# Mutating a nanobody against a cystatin-B-like protein

Target, the cystatin-B-like protein of Boleophthalmus pectinirostris: MGASVTTPHEITPLQFADEEVKTMCYSVKGQVEQKTGQKYDTFEAKSFKTQDLDHGTSYFITVQVGANEHVDMYVIKELSGQLIVQGVQEFKEPQS

Starting nanobody, numbered sequentially along the chain: QVQLVESGGGLVQAGDSLRLSCAASGRTSSFYNYGWFRQALGKEREFVAVITGFLDRTYYTDSVKGRFTISRDNAKNTVYLQMNSLKPEDTAVYYCARGNFKPYVKPGRASSYDYWGQGTQVTVSS

Modelled complex:
């Protein structure tokens, strides 16, 4: 057996999305659209938290999908680099 | 088995503050959404506030923004609603609700919640 798998770490503080997270976010847009049944013209990561896992990394990402509309998504990045959207929570701020 | 028990309601005067508590029994997780809803006599139950299970995002109905704050203490398995600057229109039965993890959720809707408390009465006199 090679190097040991690290135990899960604490969830990081909230961070502003950098270019890597923005690219990751856009690459899973289709998975999110499949879960919500909607097509998004805007899909931009704003902020995120991560948690290292034994077998990958969890990403908790806030995505702007409209002027007053966000989705929060939970994405697992497997050791292979494959990205899998596990859940989506949709929020629409009141217009007033 | 999951039970939610609200407490902290009462009769207060306009301008006063109250803090509601929602003690959850059973399994806990940072992934659960917790919401507060309220129902005034003769009216439909309405959304008040939510704290989400992923990012601890909070959302509020417009009439309570700036006055109410939802928070969570995972160690005590308890959710709070701090209600400041209370108005007579805040008079209602307040319900705590919990939503299990789901692949797609709209946390401001009552249908997104699987467990509900019995409610606690808040009455605000002028």
């Amino acid at each position: 057996m090679g190097a040991s798998v690290t135990t899960p770490h604490e969830i990081t503080p909230l961070q502003f999305a950098d270019e890597e997270v923005k690219t990751m976010c856009y690459s899973v847009k289709g998975q999110v659209e499949q879960k919500t049944g909607q097509k998004y013209d805007t899909f931009e990561a704003k902020s995120f938290k991560t948690q290292d896992l034994d077998h990958g990394t969890s990403y908790f990402i806030t995505v702007q999908v409209g002027a007053n509309e966000h989705v929060d998504m939970y994405v697992i990045k497997e050791l292979s680099g494959q990205l899998i959207v596990q859940g989506v929570q949709e929020f629409k701020e009141p217009q007033s | 088995q999951v039970q939610l028990v609200e407490s902290g309601g009462g009769l207060v005067q306009a301008g006063d503050s109250l803090r509601l508590s929602c003690a959850a029994s059973g399994r806990t997780s940072s992934f659960y959404n917790y919401g507060w809803f309220r129902q005034a006599l003769g009216k439909e139950r309405e959304f008040v506030a939510v704290i989400t299970g992923f990012l601890d995002r909070t959302y509020y109905t417009d009439s309570v923004k700036g006055r109410f704050t939802i928070s969570r203490d995972n160690a005590k398995n308890t959710v709070y609603l701090q209600m400041n600057s209370l108005k007579p229109e805040d008079t209602a039965v307040y319900y705590c609700a919990r939503g299990n993890f789901k692949p797609y959720v709209k946390p401001g809707r009552a249908s997104s919640y699987d467990y509900w408390g019995q409610g606690t009465q808040v009455t605000v006199s002028s």

All structures and binding outcomes here were computed, not measured.

1. The first design changed the binder's Arg57 to Asn in CDR2. The arginine had rested against target Thr62 and formed a salt bridge with target Asp72. With this mutation, binding was expected to increase greatly, and the design became the parent for further mutations. Asn57 hydrogen-bonded to both residues, while binder Thr52 gained a hydrogen bond to Asp72 and binder Asp56 a salt bridge to target Lys49. The shorter side chain probably let the loop settle closer.

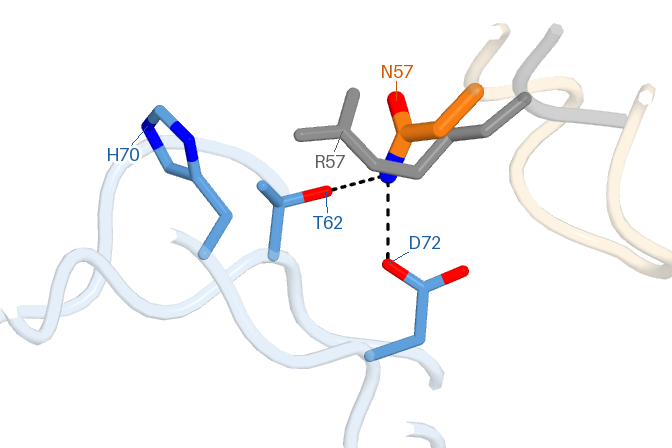
Arg57 to Asn near target Thr62, His70 and Asp72, with the old side chain gray, the new one orange and target residues blue. Here and below, any dashes link polar atoms that lie close in one sampled model; the description keeps to bonds found in a majority of the models.

2. Binder Asn57 to Pro replaced the side chain bonded to target Thr62 and Asp72. Predicted affinity decreased sharply relative to the parent. No reliable pose emerged, but proline cannot make those hydrogen bonds and may have distorted the loop.

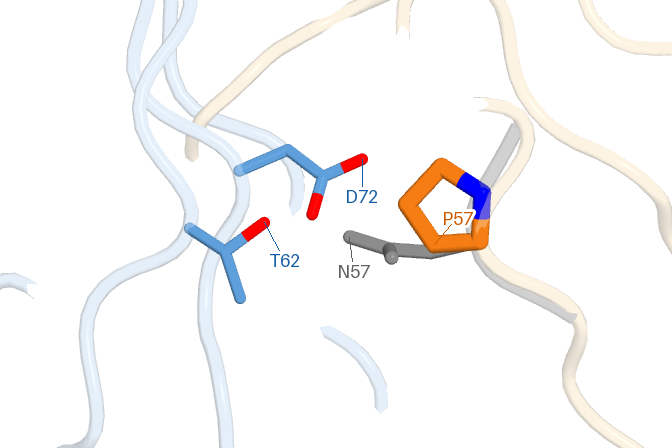
Asn57 to Pro, overlaid on the parent's pose, with target Thr62 and Asp72.

3. Binder Phe54 to Leu altered a CDR2 residue that touched target Ile11 and Phe60 and hydrogen-bonded through its backbone to target Lys49. In silico, the mutation lowered affinity. Leucine kept the Phe60 and Lys49 contacts but not Ile11, suggesting that it covered this hydrophobic patch less fully.

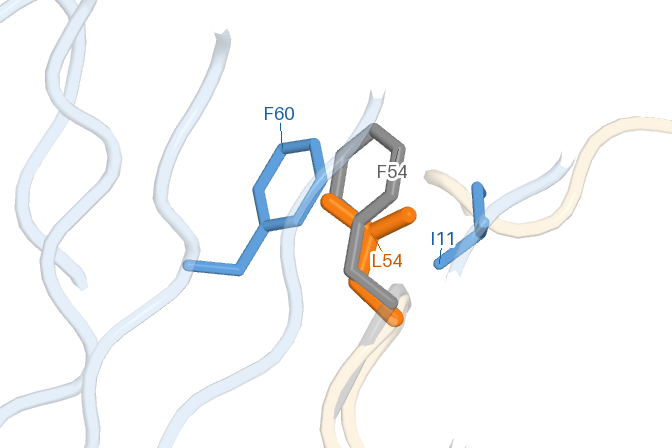
Phe54 to Leu, with target Ile11 and Phe60.

4. Binder Asn57 to Phe put an aromatic ring in place of the amide bonded to target Thr62 and Asp72. Computed affinity was greatly diminished versus the parent. The binder could not be placed with confidence; a bulky nonpolar group plausibly suited these polar partners poorly.

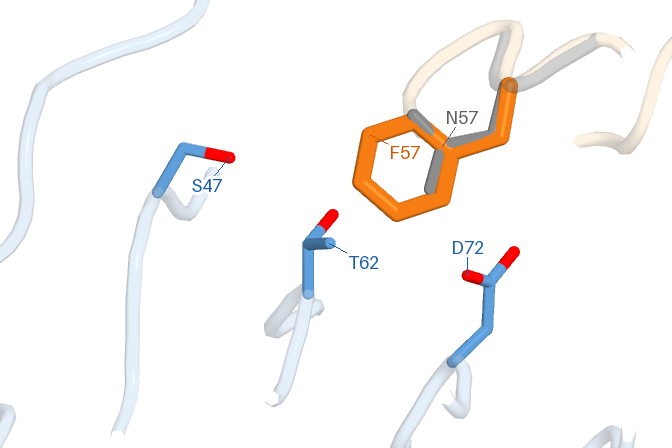
Asn57 to Phe, overlaid on the parent's pose, with target Ser47, Thr62 and Asp72.

5. Binder Phe54 to Glu introduced a charge where the ring had met target Ile11 and Phe60. Against the parent, this design lost on predicted affinity. Glutamate still reached both residues, but the salt bridge from binder Asp56 to target Lys49 disappeared. Holding a carboxylate against nonpolar side chains was probably costly.

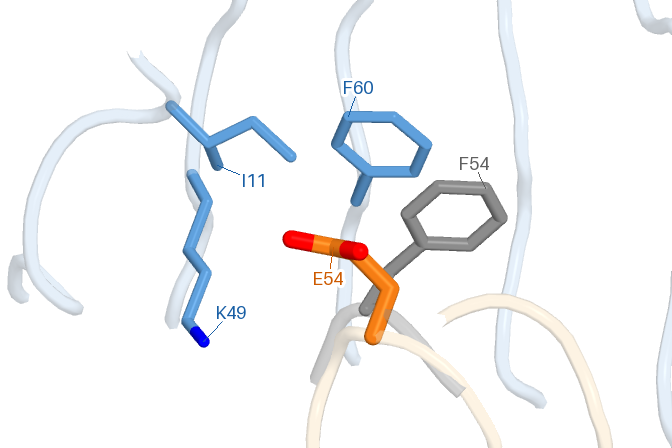
Phe54 to Glu, with target Ile11, Lys49 and Phe60.

6. Binder Phe54 to Ser exchanged the same ring, beside target Ile11 and Phe60, for a small polar group. Modelled affinity fell far below the parent's. Serine retained Phe60 and the backbone bond to target Lys49 but lost Ile11, and likely offered too little nonpolar surface.

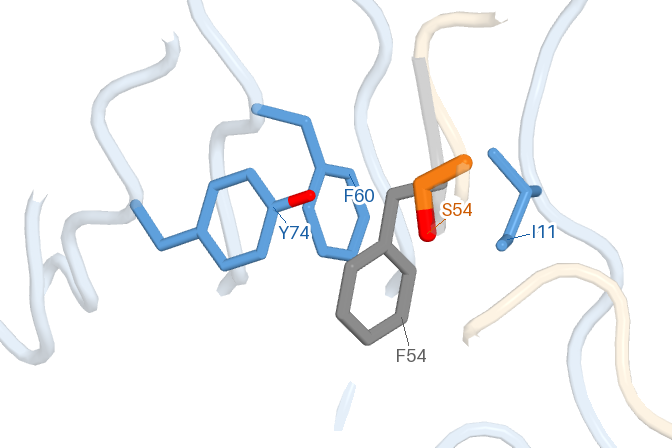
Phe54 to Ser, with target Ile11, Phe60 and Tyr74.

7. Binder Pro107 to Leu changed a CDR3 residue lying against Gln89 and Phe91 on a target strand. Binding was expected to increase greatly, and this design became the parent. Leucine kept both contacts, added target Glu90 and formed a backbone-to-backbone hydrogen bond with it. Unlike proline, leucine has a backbone NH, which probably helped extend the pairing between CDR3 and the strand.

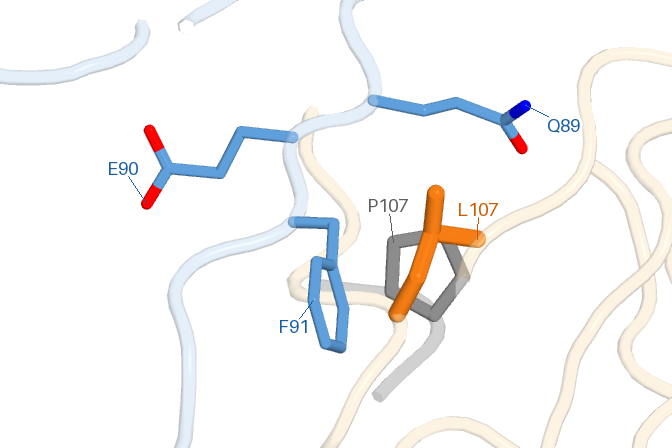
Pro107 to Leu, with target Gln89, Glu90 and Phe91.

8. Three binder mutations came together: Phe54 to Ile and Tyr59 to Phe in CDR2, and Ala110 to Thr in CDR3. Phe54 had contacted target Ile11, Lys49 and Phe60, Tyr59 had touched target Phe91, and Ala110 had no lasting partner. Predicted affinity increased, and all three were carried into the new parent. Each position kept its contacts, or lack of them, while binder Phe31 gained target Phe60. Hydrophobic fit may have improved, but no single mutation could be credited.

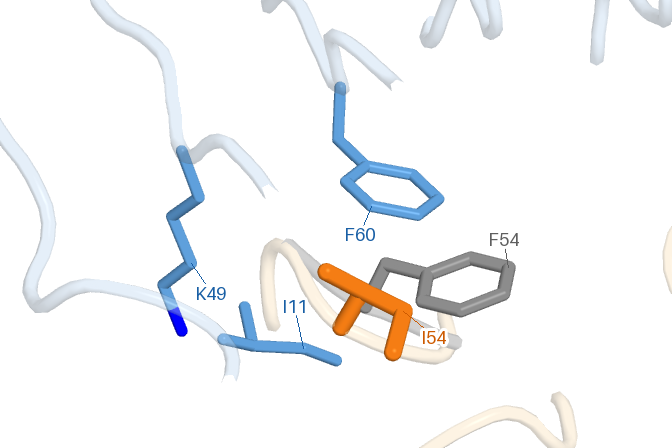
Phe54 to Ile, with target Ile11, Lys49 and Phe60.

9. Binder Phe101 to Pro replaced a CDR3 ring that lay on target Tyr74 and Gly87. In silico, this lowered affinity. Proline only grazed target Tyr74 and Gln89, so the loss of aromatic packing across these strands was the likely cause.

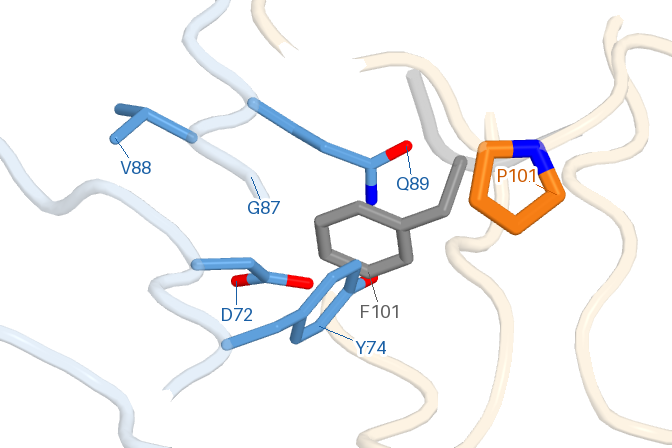
Phe101 to Pro, with target Asp72, Tyr74, Gly87, Val88 and Gln89.

10. Binder Ile54 to Phe, Asn57 to Arg and Phe59 to Tyr restored the starting CDR2. On the target, Ile54 had contacted Ile11, Lys49 and Phe60, Asn57 had bonded to Thr62 and Asp72, and Phe59 had touched Phe91. Computed affinity was diminished versus the parent. Positions 54 and 59 kept their partners, while arginine touched Thr62, hydrogen-bonded to target His70 and regained its Asp72 salt bridge. The result agreed with the earlier preference for Asn57, although the three effects could not be separated.

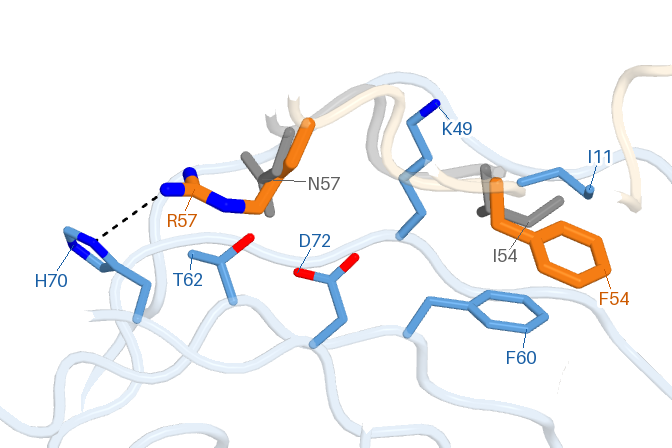
Ile54 to Phe and Asn57 to Arg, with target Ile11, Lys49, Phe60, Thr62, His70 and Asp72.

11. Binder Lys102 to Arg changed a CDR3 residue that only brushed target Gln86, Gly87 and Val88. The design roughly tied with the parent on predicted affinity and was not kept. Arginine made the same glancing contacts, so swapping one positive side chain for another probably mattered little here.

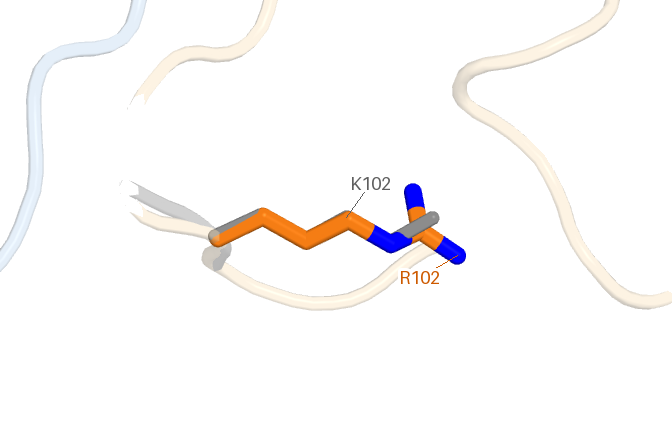
Lys102 to Arg, with no target residue near enough to draw.

12. Binder Leu107 to Ser shortened the side chain lying along target Gln89, Glu90 and Phe91. Relative to the parent, modelled affinity was greatly lowered. Serine preserved the backbone bond to Glu90 but lost the packing, suggesting that the bond alone did not account for leucine's advantage.

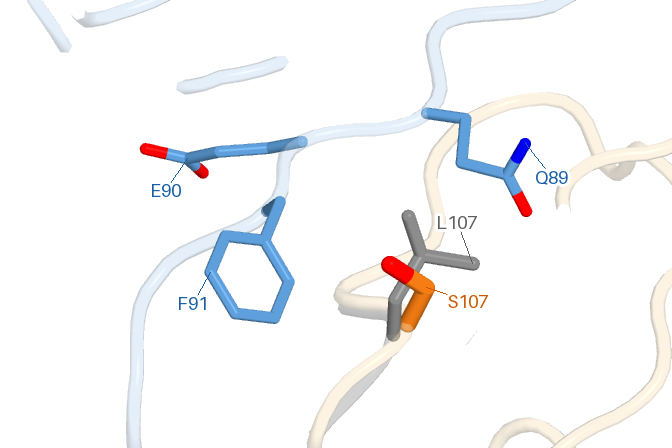
Leu107 to Ser, with target Gln89, Glu90 and Phe91.

13. This design combined binder Phe31 to Asn in CDR1 with Gly99 to Ile and Gly108 to Leu in CDR3. Phe31 had rested on target Phe60, Gly99 had no consistent contact, and Gly108 had skimmed target Phe91. Binding was expected to decrease relative to the parent. Asn31 left Phe60 and only grazed target Ile11, Ile99 found no partner, and Leu108 pressed against Phe91. In the binder framework, Phe47 lost Phe91, and Thr61 and Asp62 lost hydrogen bonds to target Glu93. Either the missing ring or the disturbed framework contacts could have contributed.

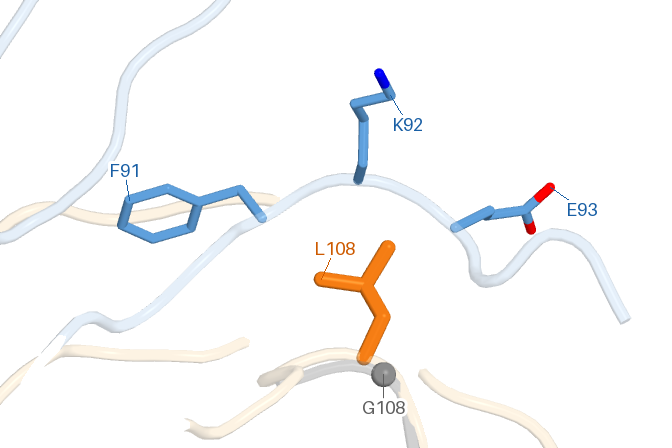
Gly108 to Leu, with target Phe91, Lys92 and Glu93.

14. Binder Pro103 to Asp altered a CDR3 residue whose backbone hydrogen-bonded to that of target Val88. Predicted affinity about matched that of the parent, which was retained. Aspartate kept the bond and added a salt bridge to Lys35 on a target helix. The cost of drawing both charges out of water may have offset their attraction.

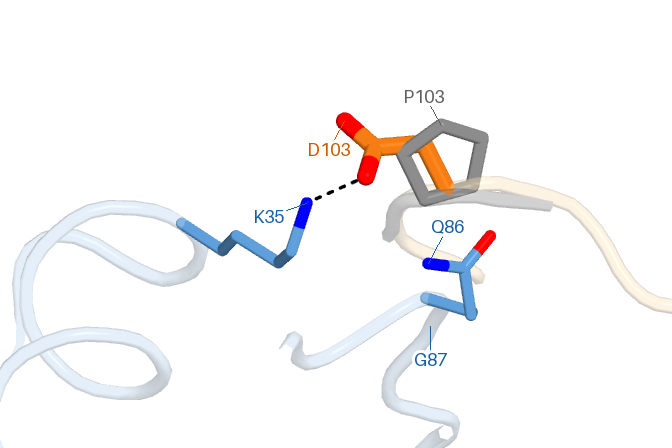
Pro103 to Asp, with target Lys35, Gln86 and Gly87.

15. Binder Thr52 to Ala trimmed a CDR2 side chain that touched and hydrogen-bonded to target Asp72. In silico, affinity dropped below the parent's. Alanine contacted target Phe91 instead, and several other contacts shifted. Losing the hydroxyl that engaged Asp72 was a likely reason.

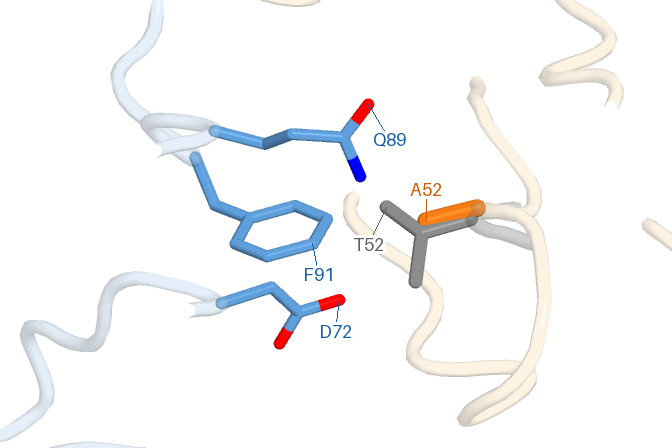
Thr52 to Ala, with target Asp72, Gln89 and Phe91.

16. Binder Leu107 to Tyr enlarged the residue nestled against target Gln89, Glu90 and Phe91. Computed affinity was greatly diminished versus the parent. Tyrosine kept those contacts and added hydrogen bonds to target Asp72 and the Gln89 backbone, but binder Thr61 and Asp62 lost their hold on target Glu93. The ring may have crowded the interface, though the contacts did not fully explain so large a drop.

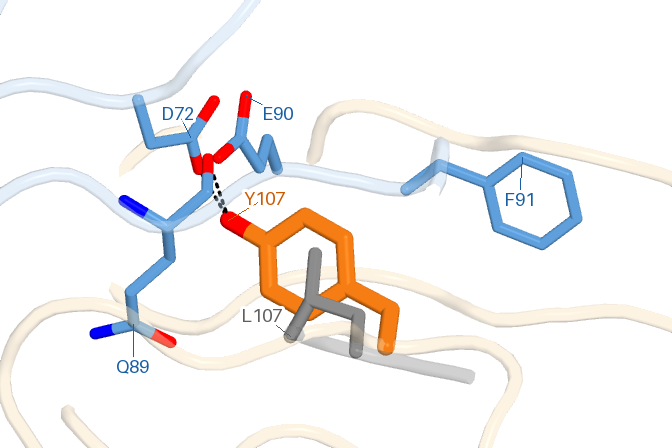
Leu107 to Tyr, with target Asp72, Gln89, Glu90 and Phe91.

Design 8 was the best overall, with a confidently modelled interface and predicted binding far better than the start. It carried Phe54 to Ile, Arg57 to Asn, Tyr59 to Phe, Pro107 to Leu and Ala110 to Thr.

Final nanobody: QVQLVESGGGLVQAGDSLRLSCAASGRTSSFYNYGWFRQALGKEREFVAVITGILDNTFYTDSVKGRFTISRDNAKNTVYLQMNSLKPEDTAVYYCARGNFKPYVKLGRTSSYDYWGQGTQVTVSS

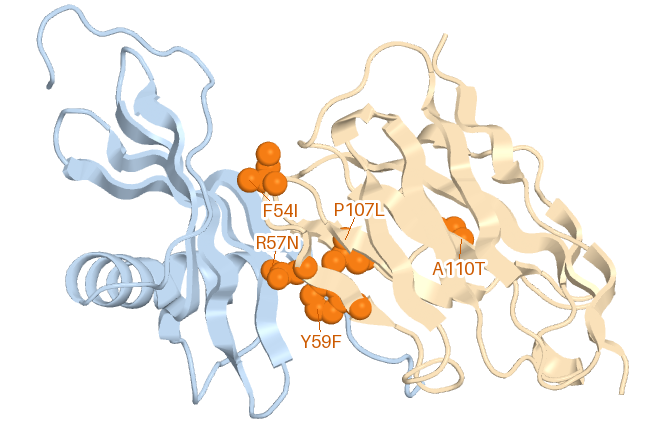
The final complex, with the target pale blue, the binder pale orange and side chains that differ from the start as orange spheres.

Against this target, the predictions favored a CDR3 that paired its backbone, at positions 103, 105 and 107, with target Val88 and Glu90. They also favored a medium-sized aliphatic side chain at binder position 107 and an aromatic ring at 101, over target Tyr74. In CDR2, they preferred the compact hydrogen-bonding residues Thr52 and Asn57 around target Asp72. The target's Ile11 and Phe60 patch was best served by Phe at binder position 54, or by Ile, which was tried only alongside other mutations.

The predictions argued against Arg, Pro or Phe at binder position 57; Leu, Glu or Ser at 54; Pro, Ser or Tyr at 107; Pro at 101; and Ala at 52. Designs that lost the framework's hydrogen bonds to target Glu93 also fared worse. Binder positions 102 and 103 tolerated the mutations tried, and an added salt bridge or hydrogen bond did not by itself ensure higher predicted affinity.